User: The target is a DNA alkylation repair protein: MTPLATEVLGRLARVYGGARDPERSPAMAAYMRDKFPFLGIQSPVQRRLAREVLDGLPRPTEDDLRDVAEGCWALPEREYQYFACDLLRRYARVCSAGFLETARFLVVTKPWWDTVDALAAHLVGPLVSAHPALVSTMDEWVAGEDLWLVRTAILHQLRYKERTDAARLFRYCTRQAGHPDFFVRKAIGWALREYGKTDSVAVRAYVAGHRLAPLSTREALKNL
The starting design is a 64-residue minibinder: DDDDLSDEDKKELKKEKKETKKLLKEFLGMDDDTDDEDLKKEFEQRLDVMDDYVTDEIIKMKKQ

Here is the predicted structure of the unmutated complex.
């Protein structure tokens, strides 16, 4: 573990651990279907504490980011994974193409929509945008068996706007249009809805010409 | 989807959605006086996912 990652994780234990709120943690866990324990730190407090943890520390390297993220994922409470997601969002630009292997590990480990969506939009999306060779890995993920990697591949272009590869987005949605899982169906609808803010004509034409789950169709057209 | 639900099931769905919204406000630390636009956006995004998730769960239970 790098010296900086050791310092960050030590500060996390003190600062987040010191803010533990057992009166709030049951309701926070219930919102996430009791899949994970929570410290009980609500979003405004967590944002302030994350700044405190990072205060005065140098810019992390890719190795620092990997060690912090994996260290956070080893801890039970969910706010630690949220810290890692926010840190990775901030520094995605310093990561090489090889960092996608770390991103894959985080997506499939302790998965739920809260972390997966953050990683898809703010880590995987920027990585693929900066390293176009990684498109072939998105092709593999969308065709694979892990629903969270499928969802990530569908969602990684969420923030691309005019830079969206619409043909690839539509190909991914078609590839998984028959998937029975709620989170895959919702991802298809959400990705199409978001791209529709940039090119509503293309999204309407796609939805009219393709058979999607009812949920996916309703989501895709919700604001059009 | 909702059209397949009985009146009792629609009441159950409305109750579950109301509870989900209450839990989300507690999750985020929001109340009616909150004036944080980023937090309001987070609220809407998270509510959108969980409202549809709860609906899907109820429909699946009634088909089984």
Where do they meet?

Reply: Binder helix 1 lies against target Ala27, Met28, Tyr31, Met32, Phe38 and Tyr82. Helix 2 crosses target Trp112, Trp113, Phe182 and Phe183, bordered by positively charged Arg33, Lys186 and Lys222. All structures and binding outcomes here are computer predictions, not measurements.

User: Each step makes swaps in the running best binder. What does Glu26Gln+Val49Met do to the strength of the complex?

Reply: Nothing notable is predicted, so the starting design stays. Gln26, in helix 1, keeps the contact with target Ala27 and the backbone hydrogen bond with Gln42. The longer Met49, in helix 2, reaches beyond target Trp113 to Phe182 and Lys186, without evident benefit.

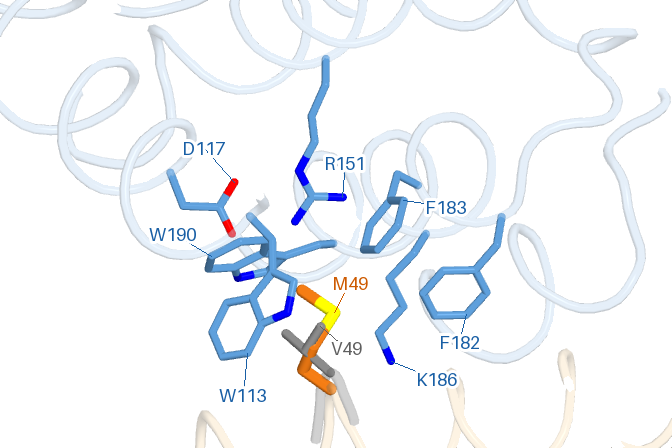
Val49Met near target Trp113, Phe182 and Lys186, with the old side chain gray, the new one orange and target residues blue. The close-ups each come from a single predicted structure, whose polar contacts are dashed; only those that persist from model to model count as bonds in the text.

User: Is this binder improved by Met50Lys+Asp52Leu?

Reply: It appears not; predicted binding falls sharply, and no reliable pose emerges. In helix 2, Met50 originally rests against target Tyr31, Arg33 and Trp113, while Asp52 forms a salt bridge with Lys186. Putting charge among aromatic rings or removing that bridge could each be costly.

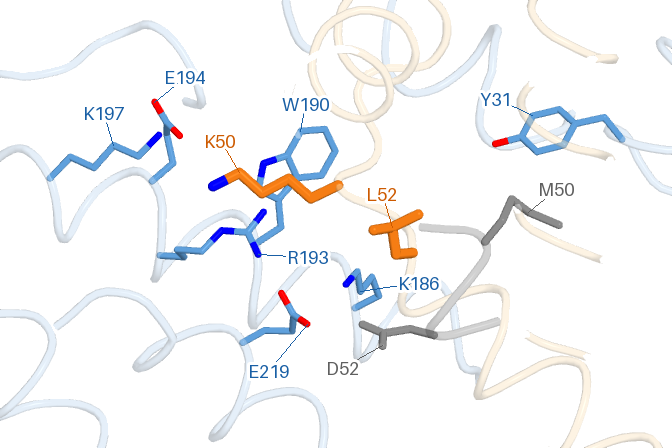
Met50Lys+Asp52Leu laid onto the earlier pose, near target Tyr31, Lys186 and Glu219.

User: Compared with the running best, does Leu24Lys+Glu42Lys bind better?

Reply: No, predicted binding declines. Lys24 still touches target Tyr31, though a charged side chain may cover the ring less favorably than leucine. Binder position 42 goes from grazing the target to pairing with its Asp86, but binder Asp48 loses salt bridges to target Lys186 and Arg193. Both swaps are dropped.

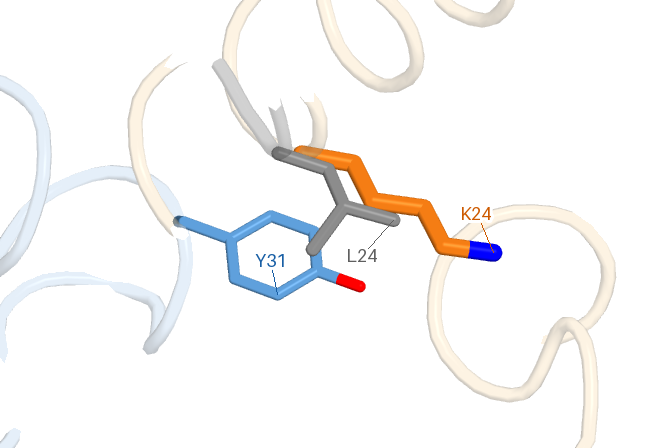
Leu24Lys beside target Tyr31.

User: How does Phe27Tyr+Tyr53Phe affect the complex?

Reply: It weakens it in the prediction. Binder position 27 stays among target Met28, Tyr31, Met32, Phe38 and Tyr82, adding a hydrogen bond to Tyr82. Position 53 stays against target Arg33, Trp112, Phe182 and Phe183. These contacts don't explain the decline, though burying a hydroxyl at 27 may cost more than its bond repays.

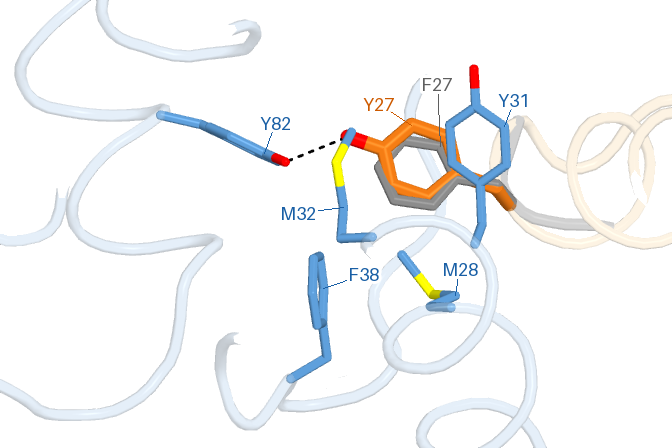
Phe27Tyr among target Met28, Tyr31, Met32, Phe38 and Tyr82.

User: Does Gly29Thr+Asp52Gln improve the binder?

Reply: It appears not; modelled binding is far worse, with no dependable placement. Both neutral replacements for Asp52 now accompany this result, suggesting that its charge matters beside target Lys186. However, Gly29, a loop residue skimming target Gln42, may also allow a backbone shape that threonine resists.

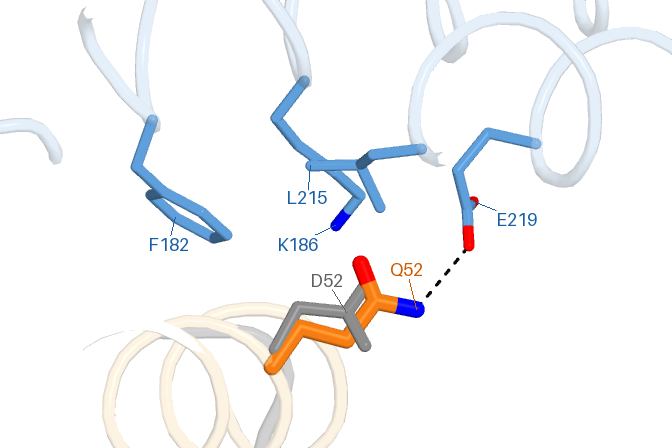
Asp52Gln near target Phe182, Lys186, Leu215 and Glu219.

User: Does the Leu47Tyr+Met50Leu version beat the running best?

Reply: No, predicted binding drops steeply. Leu50 keeps target Tyr31 but loses Arg33 and Trp113, perhaps because branched leucine lacks methionine's reach. Binder position 47, previously just brushing Tyr31, makes no lasting contact as tyrosine.

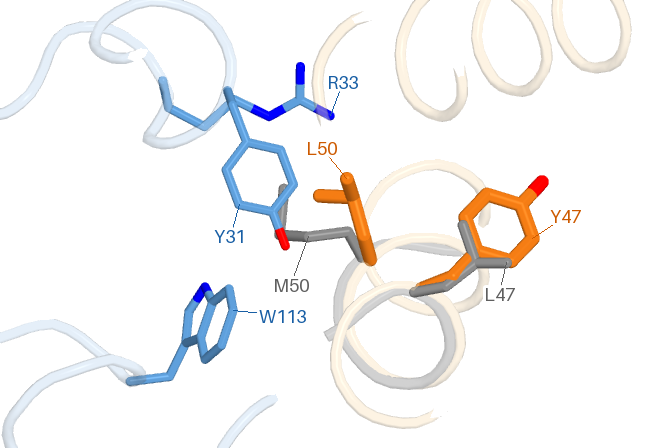
Leu47Tyr+Met50Leu near target Tyr31, Arg33 and Trp113.

User: What does Phe27Ile+Tyr53Met do to the complex?

Reply: It greatly weakens predicted binding and leaves the pose uncertain. Each swap removes a ring from a largely hydrophobic patch, around target Tyr31 and Phe38 for the first and Trp112 and Phe182 for the second. Either loss could be responsible.

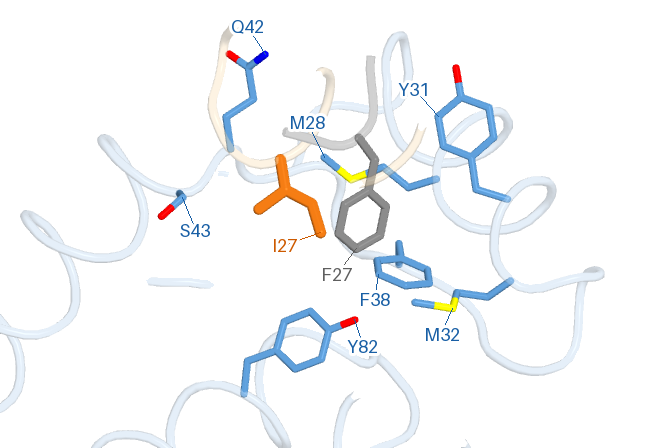
Phe27Ile near target Met28, Tyr31, Met32, Phe38 and Tyr82.

User: Is the binder improved by Leu28Met+Met50Leu?

Reply: It appears not; computed binding is much worse. Position 28, in helix 1, only skims target Gln42, Ser43 and Pro44 with either side chain. Leu50 again loses target Arg33 and Trp113, and binder Val49 also leaves Trp113. The repeat with a different partner swap points to Met50 as important.

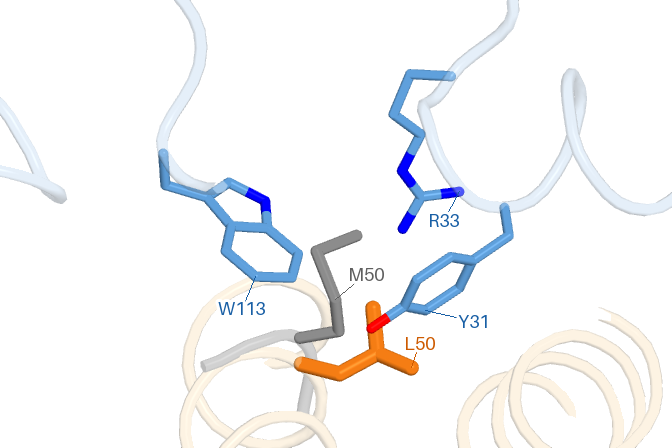
Met50Leu near target Tyr31, Arg33 and Trp113.

User: Against the running best, does Leu23Asn+Asp33Ser bind better?

Reply: Yes, predicted binding improves, making this the running best. Asn23, in helix 1, retains target Ala27 and Tyr31 but releases Ala30. Binder loop position 33 has no lasting contact before or after. Binder Glu16 and Glu26 gain salt bridges with target Arg33 and Arg24 respectively, while two others disappear. Helix 1 may settle differently, but neither swap can be credited alone.

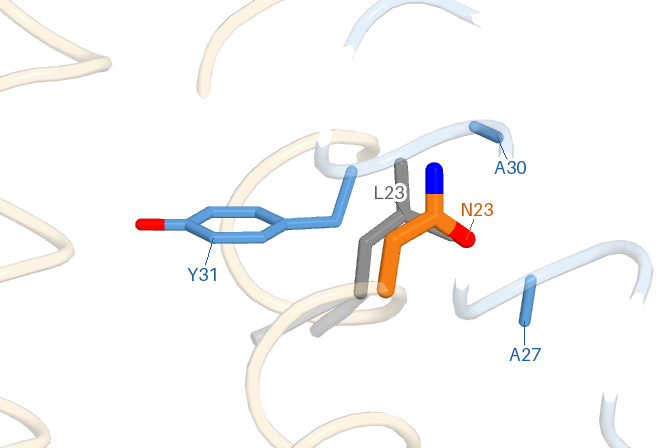
Leu23Asn beside target Ala27, Ala30 and Tyr31.

User: What does Glu16Val+Glu26Arg do to binding strength?

Reply: It lowers it in the prediction, so the pair is dropped. Both new salt bridges vanish. Val16 no longer engages the target, and Arg26, though still touching target Ala27, brings positive charge near Arg24, which plausibly adds to the cost.

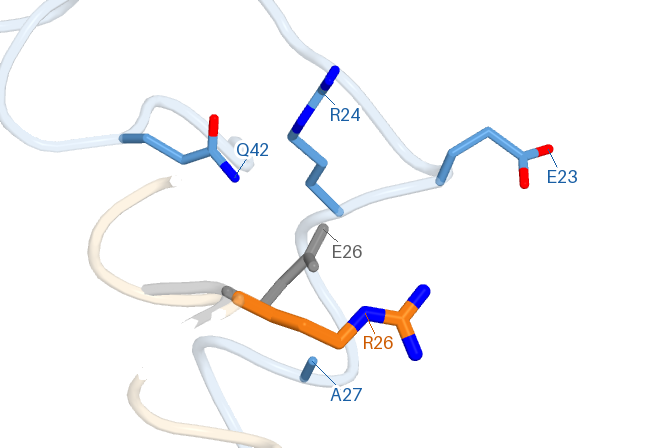
Glu26Arg near target Glu23, Arg24, Ala27 and Gln42.

User: Is Asn23Leu+Val49Arg an improvement?

Reply: It appears not; predicted binding worsens greatly. Restored Leu23 regains target Ala30. Arg49 keeps target Trp113 and pairs with Asp117, but approaches positive Arg151, while binder Glu16 loses its salt bridge. Methionine seemed tolerated at 49, so charge may matter more than length there, although reverting position 23 could contribute.

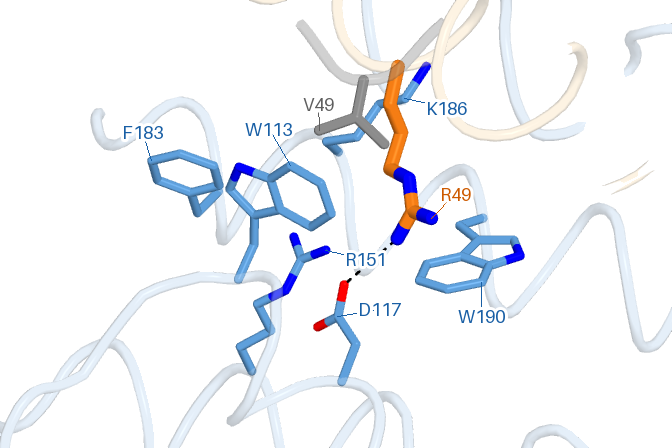
Val49Arg near target Trp113, Asp117 and Arg151.

User: Does Asp48Leu+Tyr53His outperform the running best?

Reply: No, modelled binding falls sharply, with no trustworthy pose. Leucine cannot make the salt bridges that Asp48, in helix 2, forms with target Lys186 and Lys222. Histidine also offers a smaller, more polar ring to the target's aromatic patch. This step cannot separate the two effects.

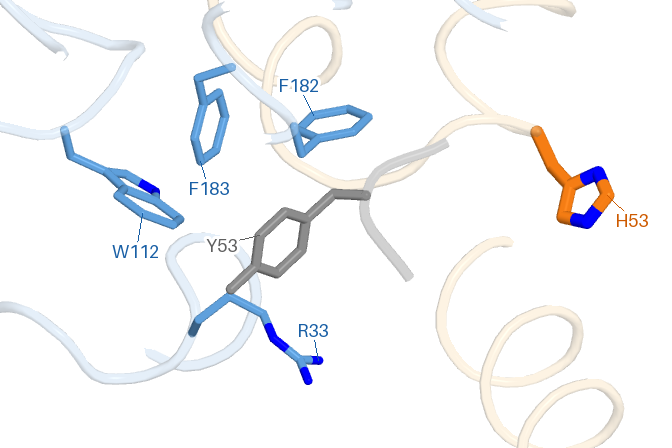
Tyr53His laid onto the earlier pose, near target Arg33, Trp112, Phe182 and Phe183.

User: What effect does Leu24Ile+Leu28Phe have on the complex?

Reply: It weakens it greatly in the prediction, and the binder finds no convincing position. Isoleucine branches near the backbone and may fit helix 1 or target Tyr31 poorly. Phenylalanine may crowd target Ser43, which Leu28 only grazes. Both explanations are tentative.

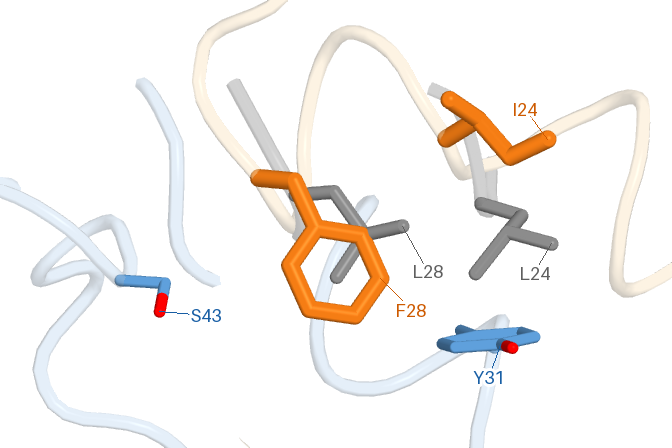
Leu24Ile+Leu28Phe near target Tyr31 and Ser43.

User: Is the binder improved by Glu26Val+Tyr53His?

Reply: It appears not; predicted binding is about level, so the running best stands. Val26 trades the salt bridge with target Arg24 for nonpolar contact, and binder Phe27 gains a backbone hydrogen bond with target Ser43. His53 loses target Arg33 but keeps Trp112, Phe182 and Phe183. Histidine being tolerated here makes Asp48Leu the likelier cause of the earlier drop.

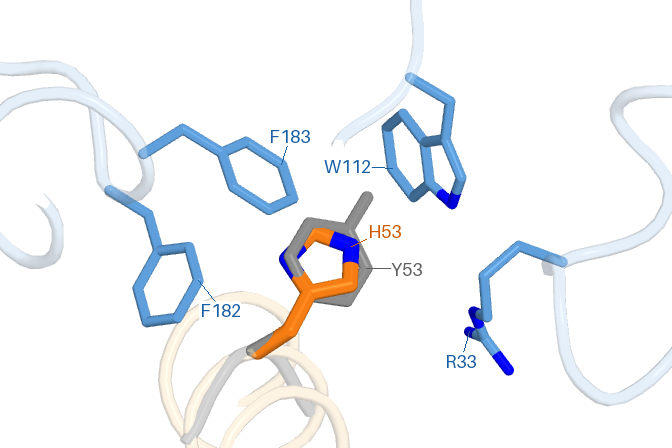
Tyr53His near target Arg33, Trp112, Phe182 and Phe183.

User: Compared with the running best, does Glu26Val+Leu39Arg bind better?

Reply: Yes, predicted binding improves, and both swaps carry forward. Val26 again lies against target Arg24 and Ala27, and the bond between binder Phe27 and target Ser43 reappears. Position 39, in helix 2, only brushes target Pro44 either way. Valine may seat helix 1 better, a gain His53 could have masked, but Arg39 might also contribute.

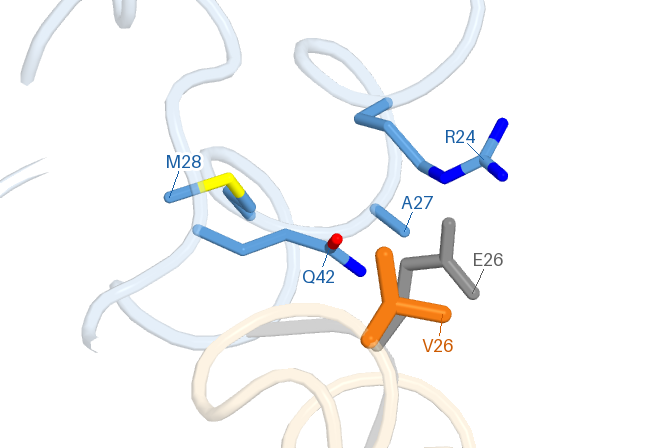
Glu26Val near target Arg24, Ala27, Met28 and Gln42.

User: What does Lys15Ala+Ile59Val do to the complex?

Reply: Nothing notable is predicted, and neither swap is kept. Position 15 in helix 1 and position 59 in helix 2 make no lasting target contact before or after, which probably explains why shortening them matters little.

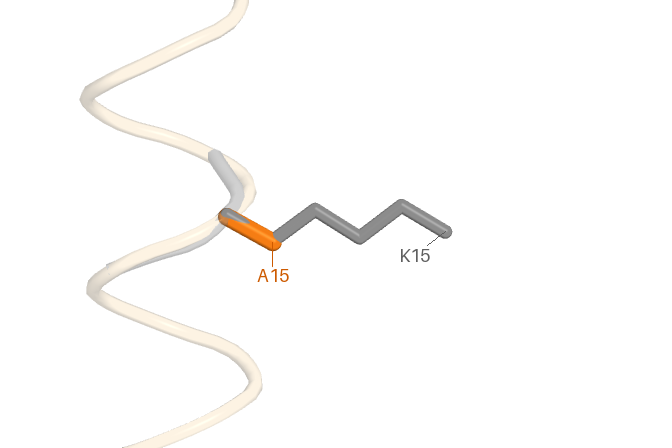
Lys15Ala, with no target residue close enough to draw.

User: Does Leu24Met+Phe27Ile improve the binder?

Reply: It appears not; predicted binding is far worse. Met24 keeps target Tyr31. Ile27 retains target Met28, Tyr31 and the bonds with Ser43, but loses Met32, Phe38 and Tyr82. Binder Glu16 also loses its salt bridge. Both Ile27 variants fare very poorly, suggesting that this pocket needs phenylalanine's reach.

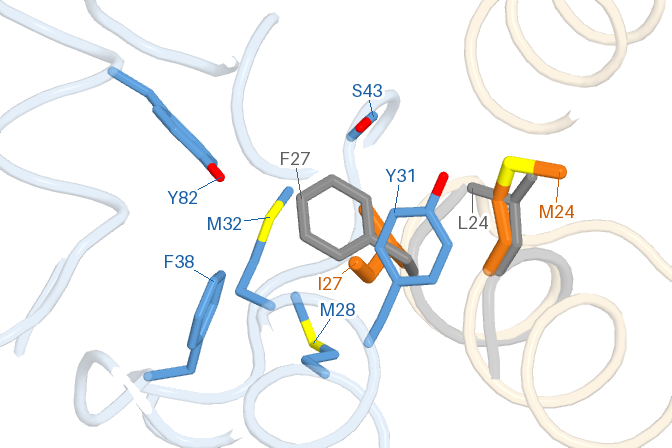
Leu24Met+Phe27Ile near target Met28, Tyr31, Met32, Phe38, Ser43 and Tyr82.

User: Which design is best overall?

Reply: The one carrying Leu23Asn+Glu26Val+Asp33Ser+Leu39Arg, predicted to bind far better than the start, with a confidently modelled interface.
Its sequence is: DDDDLSDEDKKELKKEKKETKKNLKVFLGMDDSTDDEDRKKEFEQRLDVMDDYVTDEIIKMKKQ

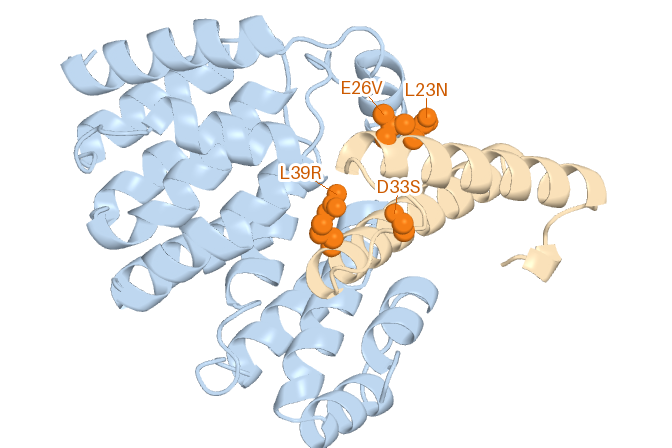
The whole final complex, with the target pale blue, the binder pale orange and side chains differing from the start as orange spheres.

User: What does this target want from a binder?

Reply: The predictions favor two hydrophobic anchors: Phe27 filling the pocket lined by target Met28, Tyr31, Met32, Phe38 and Tyr82, and long, flexible Met50 spanning target Tyr31 and Trp113. Supporting them are Leu24 on target Tyr31, a nonpolar residue at 49 on Trp113, and a ring at 53, with tyrosine the best supported, against Trp112, Phe182 and Phe183.

Around these, they favor acids facing the target's positive charges: Asp48 by Lys186 and Lys222, Asp52 by Lys186, and probably Glu16 by Arg33. Asn23 and Val26 appear to suit the edge near target Ala27, although their gains come together with Ser33 and Arg39.

They disfavor shorter, branched replacements for the anchors, neutral residues at 48 or 52, and possibly bulk at 28 or positive charge at 24, 26, 49 or 50. Because every swap is paired with another, these preferences remain inferences, firmest where different pairings agree.